The binder covered a patch of archaeal archease where a helix, carrying an exposed phenylalanine and several acidic side chains, runs beside a stretch of strand and loop. It was a 63-residue minibinder that met this surface mainly through two helices.

Target sequence: MKSRPGRYEYLPHTADAKFVAHGKDLETMFANAAEAMVAIITDPAKVKPKREFPIEKHGRDLERLLSDFLGELLFLLDTEHFLPGKVRTISVKEEGDGTFSLTATVAGDAVQGYDVSCNVKAVTYNDMYVKKTKAGWECCVVVDL

Starting binder sequence: MILTPEQLAENLYSQYKKNKEGWGSDEGASPEYQAHIRKALEKHPTPEEIDRFFELYLAKIAQ

Backbone model:
């Protein structure tokens, strides 16, 4: 695809990715959402568990909590060069005031040397939901690429 | 996949903007969050690269 100056040009553009994740409980659904997001970036099954990072988040509701959890994984990738591979532990609790807290440990590795197929820039609010289902829980997430 | 200061500022600003637009959050502009970023960066970029990142990030937020 090649621009012809004075006649037309191709411009860079971004795309989004959208996924739905499921789990029998909130913890499983959150872990599956993290895996789905990492799978856009790399093959999570190939990421060796060489390092761990703790994550603690608090959110007014489950959508905000999920957004902040996924956003922290991107933050760690961008700042610490940490490629997440697997959620080792995760707990999601409803607090007495109706808000939610999350604690997790995430295992992964330094990003250098891994095949990164796509960059994820941000977790968005677009089309986001967390809902209870007959089988457990479901979320929808859109990320900017 | 190590980001330049420009790329890092773009990414973190993008998340700040999405959080502000979607959730009404200004957390990413707070002094507390800036200290969190600085702590996460302290072993990787040079001090000059960290300064360049914050210059760009804060300029984007101030727009």
């Amino acid at each position: 695809m090649k621009s012809r100056p004075g006649r037309y040009e191709y411009l860079p553009h971004t795309a989004d990715a959208k996924f739905v994740a499921h789990g029998k409980d909130l913890e499983t659904m959150f872990a599956n959402a993290a895996e789905a997001m990492v799978a856009i970036i790399t093959d999570p099954a190939k990421v060796k568990p060489k390092r761990e990072f703790p994550i603690e988040k608090h959110g007014r509701d489950l959508e905000r909590l999920l957004s902040d959890f996924l956003g922290e994984l991107l933050f760690l990738l961008d700042t610490e060069h940490f490629l997440p591979g697997k959620v080792r532990t995760i707990s999601v609790k409803e607090e007495g005031d109706g808000t939610f807290s999350l604690t997790a440990t995430v295992a992964g590795d330094a990003v250098q040397g891994y095949d990164v197929s796509c960059n994820v820039k941000a977790v968005t609010y677009n089309d986001m939901y967390v809902k209870k289902t007959k089988a457990g829980w479901e979320c929808c997430v859109v990320v900017d690429l | 996949m190590i980001l330049t200061p420009e790329q890092l500022a773009e990414n973190l600003y993008s998340q700040y903007k999405k959080n502000k637009e979607g959730w009404g959050s200004d957390e990413g502009a707070s002094p507390e969050y800036q200290a969190h970023i600085r702590k996460a960066l302290e072993k990787h970029p040079t001090p000059e690269e960290i300064d360049r990142f914050f210059e760009l990030y804060l300029a984007k937020i101030a727009q």

All structures and changes in binding described here were computed, not measured. Each trial made one edit to the working design, the best binder up to that point.

## Trial 1: Leu12

The binder received isoleucine in place of Leu12, which only grazed target Phe75, Asp78 and Thr79. As a result, predicted affinity fell. Isoleucine packed against Phe75, but binder Tyr33 lost its contact with that ring, so the different branching may have unsettled neighbouring side chains.

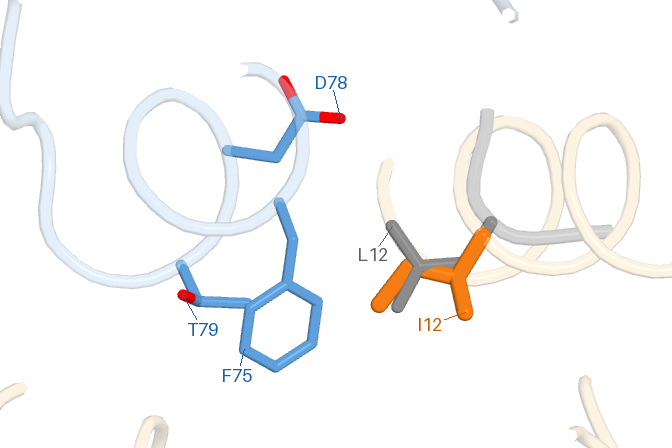
Isoleucine (orange) in place of binder Leu12 (gray), with target Phe75, Asp78 and Thr79 (blue). The close-ups each come from a single predicted structure, whose polar contacts are dashed; a bond that most other predictions lack is treated as absent in the text.

## Trial 2: Leu41

Aspartate went in place of binder Leu41, which rested on target Thr79. With this edit, predicted binding was greatly weakened. No reliable pose emerged; a charge probably sits poorly where leucine offered nonpolar packing.

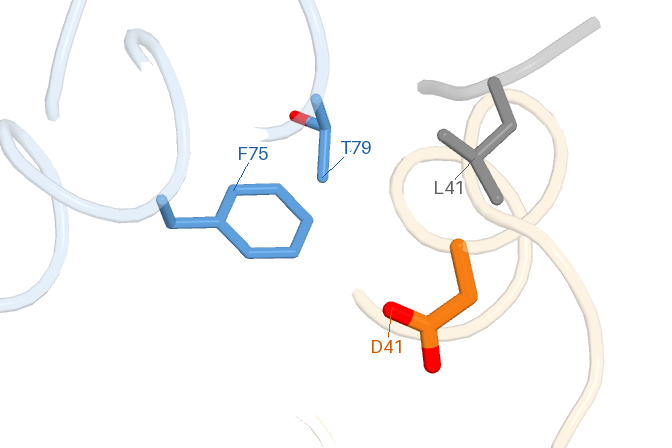
Aspartate in place of Leu41, overlaid on the earlier pose, with target Phe75 and Thr79.

## Trial 3: Lys18

Tyrosine was tried in place of binder Lys18, which touched target Thr124 and formed a salt bridge with Asp144. The variant showed a predicted gain in affinity and became the working design. The ring lay against target Ala122, Thr124, Tyr125 and Asp144, with a hydrogen bond to Asp144. Binder Glu10 also gained a salt bridge to target Lys121, and binder Glu21 a hydrogen bond to target Tyr125. Broader packing that preserved a polar link likely helped.

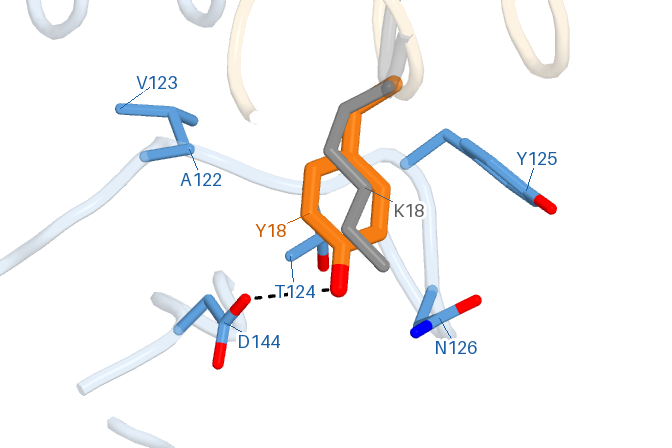
Tyrosine in place of Lys18, with target Ala122, Thr124, Tyr125 and Asp144.

## Trial 4: Asn11

The edit put glutamate in place of binder Asn11, which hydrogen-bonded to target Asp78 and Asn119 and touched Lys121. Much predicted affinity was lost as a result. The binder could not be placed confidently. Glutamate lacks asparagine's hydrogen-bond donor and probably repelled Asp78.

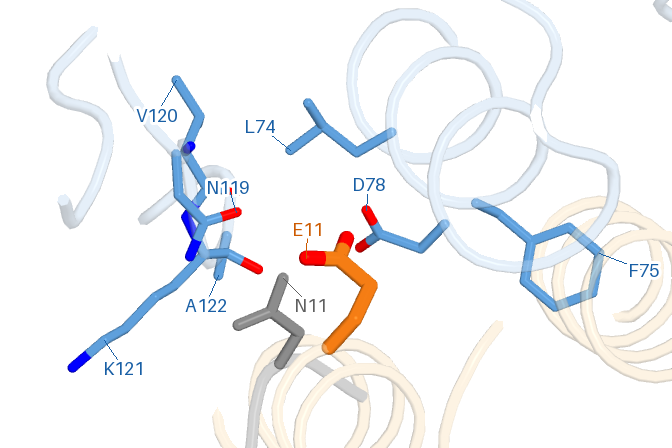
Glutamate in place of Asn11, overlaid on the earlier pose, with target Asp78, Asn119 and Lys121.

## Trial 5: Trp23

Aspartate went in place of binder Trp23, which spanned target Glu63, Arg64, Ser67, Tyr125 and Met128 and hydrogen-bonded to Ser67. Once it was introduced, modelled binding weakened sharply. Aspartate formed a salt bridge with Arg64 and still touched Tyr125, but binder Tyr18 and Glu21 lost their hold on that tyrosine. An ion pair apparently could not replace the broad indole ring.

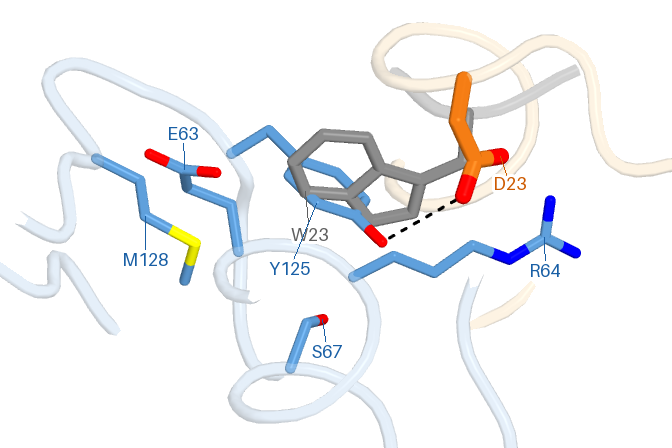
Aspartate in place of Trp23, with target Glu63, Arg64, Ser67, Tyr125 and Met128.

## Trial 6: His36

The binder received isoleucine in place of His36, which leaned on target Phe75. This variant showed a large loss in computed affinity. Isoleucine still met Phe75, while binder Met1 left target Val116. These contacts did not explain so large a drop.

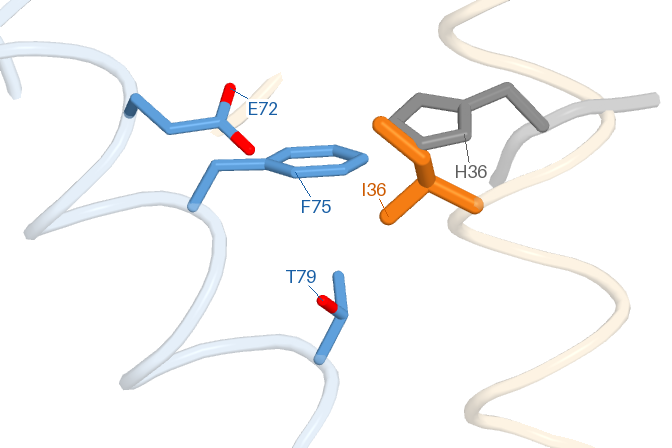
Isoleucine in place of His36, with target Glu72, Phe75 and Thr79.

## Trial 7: Asn11

Aspartate was tried in place of binder Asn11, the hydrogen-bond partner of target Asp78 and Asn119. Predicted affinity fell steeply as a result, and the pose was uncertain. Because aspartate nearly matches asparagine in shape, the likely cause was its charge and missing donor.

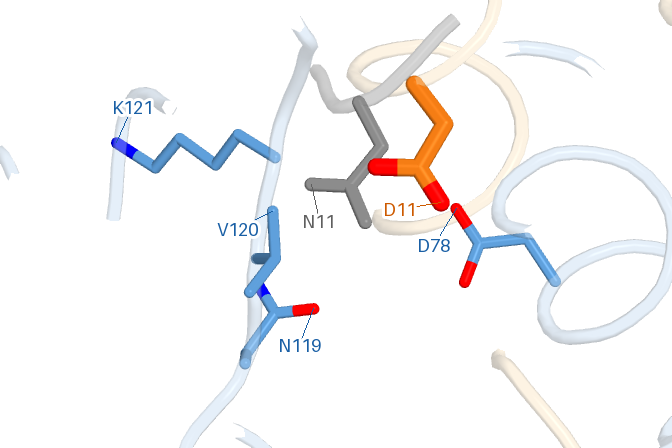
Aspartate in place of Asn11, overlaid on the earlier pose, with target Asp78 and Asn119.

## Trial 8: His36

Lysine went in place of binder His36, which contacted target Phe75. Predicted binding was left essentially unchanged, and histidine stayed. Lysine kept that contact and formed a salt bridge with target Glu72, a benefit perhaps cancelled by the like charge of nearby target Lys57.

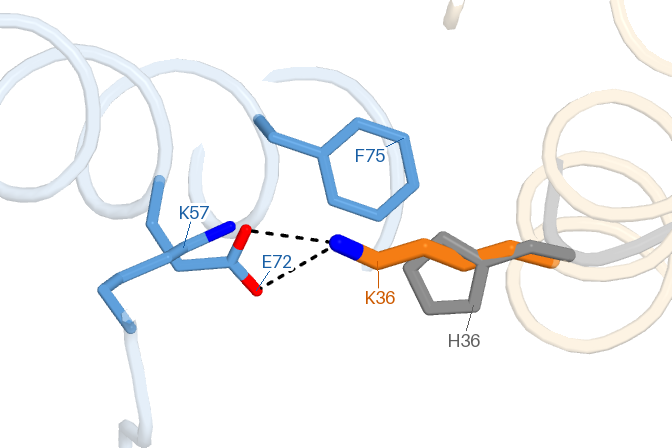
Lysine in place of His36, with target Lys57, Glu72 and Phe75.

## Trial 9: Gln15

The edit put tyrosine in place of binder Gln15, which touched target Ala122 and hydrogen-bonded to the Val123 backbone. The prediction was a large loss in affinity. No dependable pose was found, but a rigid ring plausibly could not reproduce glutamine's backbone bond.

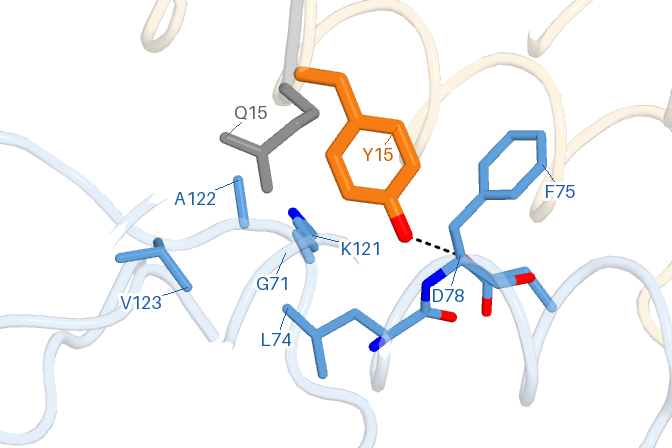
Tyrosine in place of Gln15, with target Gly71, Leu74, Ala122 and Val123.

## Trial 10: Glu21

The binder received isoleucine in place of Glu21, which lay against target Tyr125 and hydrogen-bonded to it. The edit cost much predicted affinity. Isoleucine kept only the packing, and hydrogen bonds from binder Gln15 and Tyr18 to target Val123 and Asp144 also disappeared. Those losses seemingly outweighed new contacts around target Phe75 and Asp78.

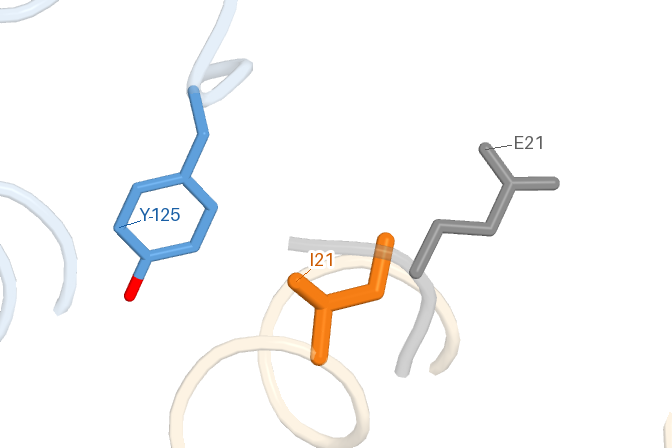
Isoleucine in place of Glu21, with target Tyr125.

## Trial 11: Leu8

Glutamine was tried in place of binder Leu8, which sat against target Asp78. With glutamine present, modelled binding weakened. It hydrogen-bonded to the Asp78 backbone, which may not have repaid the cost of stripping water from an amide.

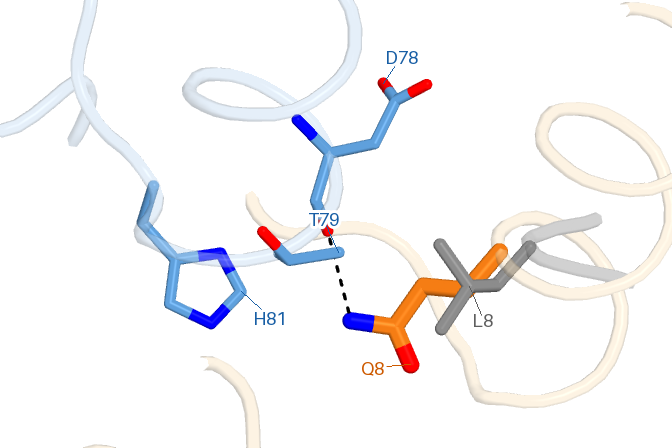
Glutamine in place of Leu8, with target Asp78, Thr79 and His81.

## Trial 12: Ala40

Threonine went in place of binder Ala40, which touched target Phe75 and Glu80. The variant showed a loss in predicted affinity. Threonine kept both contacts and added target Thr79, so the cause may instead lie in its beta branching, which helices tolerate poorly.

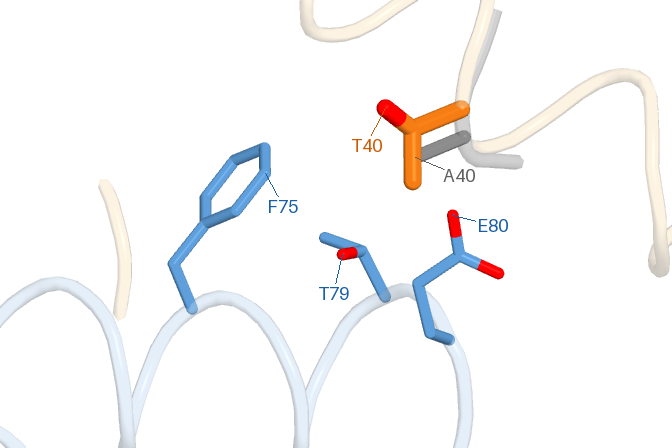
Threonine in place of Ala40, with target Phe75, Thr79 and Glu80.

## Trial 13: Gln15

The binder received phenylalanine in place of Gln15, which met target Ala122 and bonded to the Val123 backbone. As a result, computed affinity dropped. The ring packed against target Gly71, Ala122 and Val123 but could not make the hydrogen bond. Its bulk may also have shifted the interface, since binder Trp23 left target Ser67 and binder Tyr33 left target Phe75.

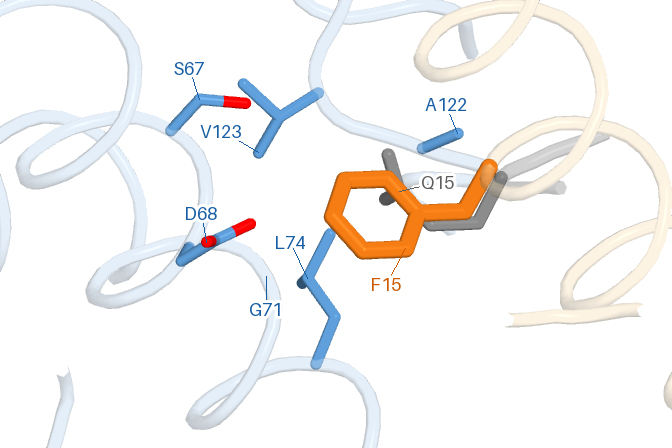
Phenylalanine in place of Gln15, with target Gly71, Ala122 and Val123.

## Trial 14: Ala40

The edit put glutamate in place of binder Ala40, which lay against target Phe75 and Glu80. Predicted binding became far weaker. The pose could not be trusted, though repulsion from Glu80 was a likely cause.

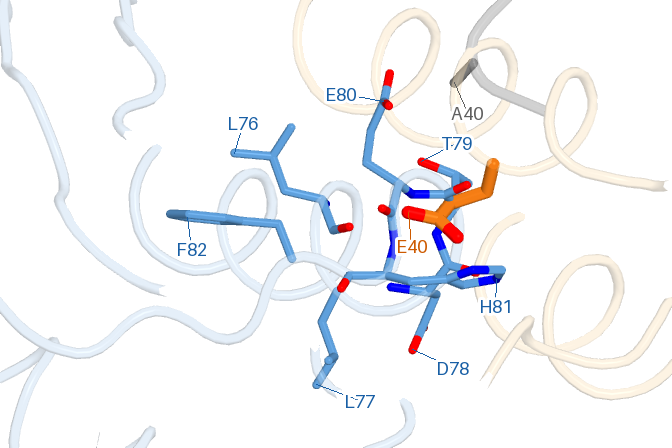
Glutamate in place of Ala40, overlaid on the earlier pose, with target Asp78, Thr79 and Glu80.

## Trial 15: Ile2

Threonine was tried in place of binder Ile2, a loop residue resting on target His81. The variant had lower predicted affinity. Threonine still reached His81, but binder Met1 lost touch with target Asn119. The smaller, more polar side chain perhaps anchored the loop less well.

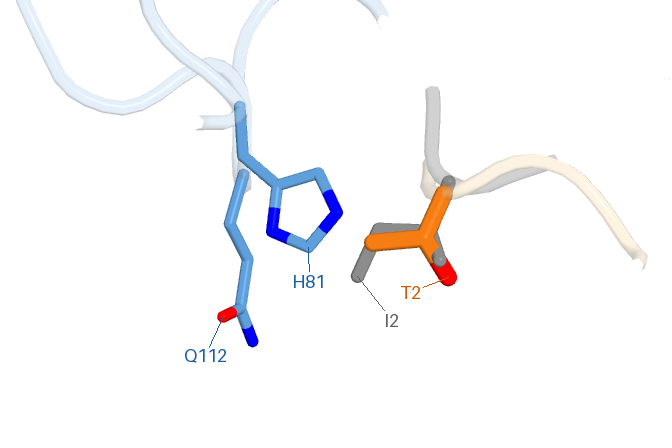
Threonine in place of Ile2, with target His81 and Gln112.

## Trial 16: Pro45

Arginine went in place of binder Pro45, a loop residue with no consistent target contact. As a result, predicted affinity rose greatly, and the edit joined Tyr18 in the working design. Arginine only brushed target Asp78 and His81, while binder His44 gained a hydrogen bond to target Glu80. Positive charge near these acids, or a loop freed from proline, may have helped, but the contacts explained the gain only partly.

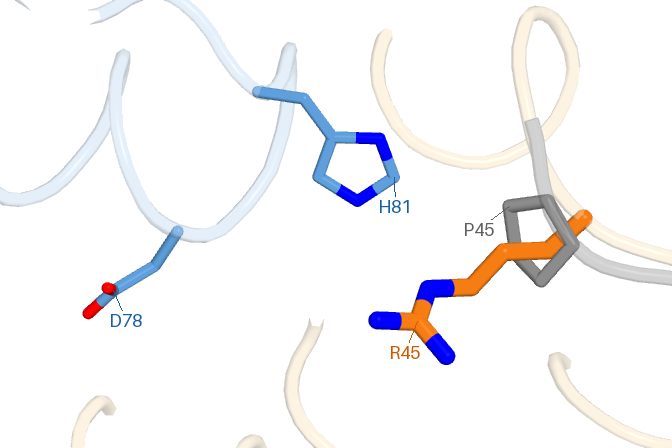
Arginine in place of Pro45, with target Asp78 and His81.

## Trial 17: His36

The binder received arginine in place of His36, which rested on target Phe75. Modelled binding stayed about the same, and the edit was not kept. Arginine retained Phe75 and paired with target Glu72, probably offset, as with lysine, by repulsion from target Lys57.

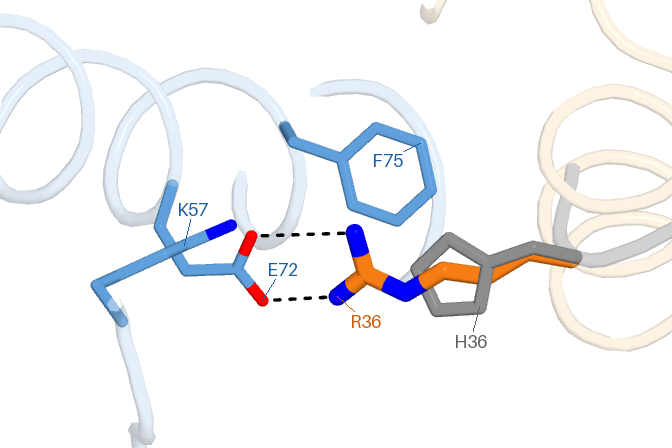
Arginine in place of His36, with target Lys57, Glu72 and Phe75.

## Trial 18: Ala40

Arginine was tried in place of binder Ala40, which contacted target Phe75 and Glu80. The variant showed essentially no change in predicted affinity, so alanine stayed. Arginine kept both contacts, reached target Thr79 and formed a salt bridge with Glu80. Ordering its long side chain may have cost as much as these gained.

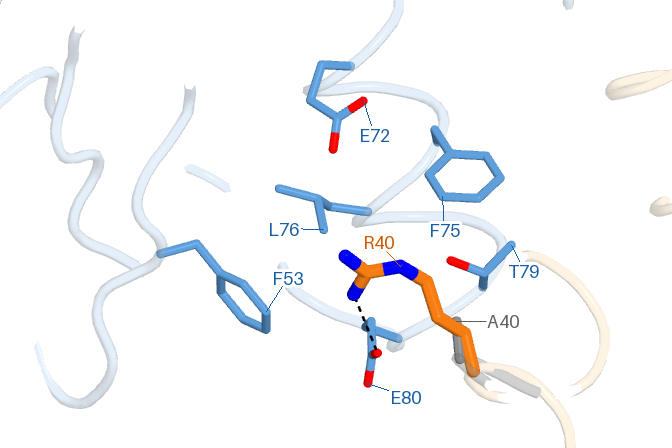
Arginine in place of Ala40, with target Phe75, Thr79 and Glu80.

## The resulting design

The best design carried tyrosine in place of Lys18 and arginine in place of Pro45, and was predicted to bind far better than the start.

Final binder sequence: MILTPEQLAENLYSQYKYNKEGWGSDEGASPEYQAHIRKALEKHRTPEEIDRFFELYLAKIAQ

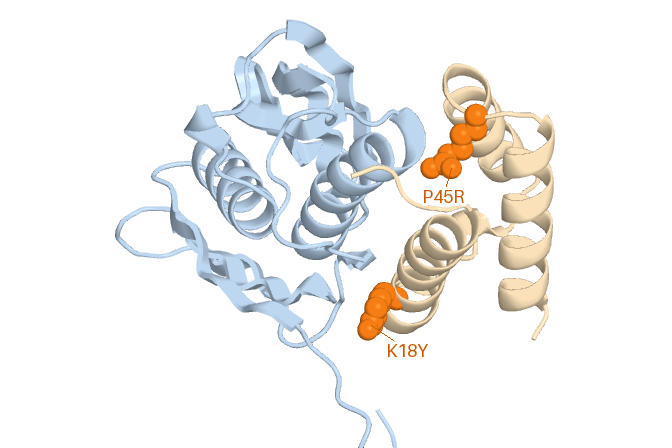
The final complex, with the target pale blue, the binder pale orange, and binder Tyr18 and Arg45 as orange spheres.

On the binder's first helix, the predictions favored aromatic Tyr18 and Trp23 around target Tyr125, supported by a hydrogen bond from binder Glu21. They also favored amides at binder Asn11, for target Asp78 and Asn119, and at binder Gln15, for the target Val123 backbone. Nonpolar binder Ile2, Leu8 and Leu41 outperformed the polar replacements tried.

The second helix covered target Phe75, with histidine, lysine or arginine acceptable at binder position 36 and alanine or arginine at 40. Arginine was favored at 45, though added salt bridges alone did not ensure a gain. The predictions argued against acids at binder positions 11, 23, 40 and 41, aromatic rings at 15, and the beta-branched replacements tried at helical positions 12, 21, 36 and 40.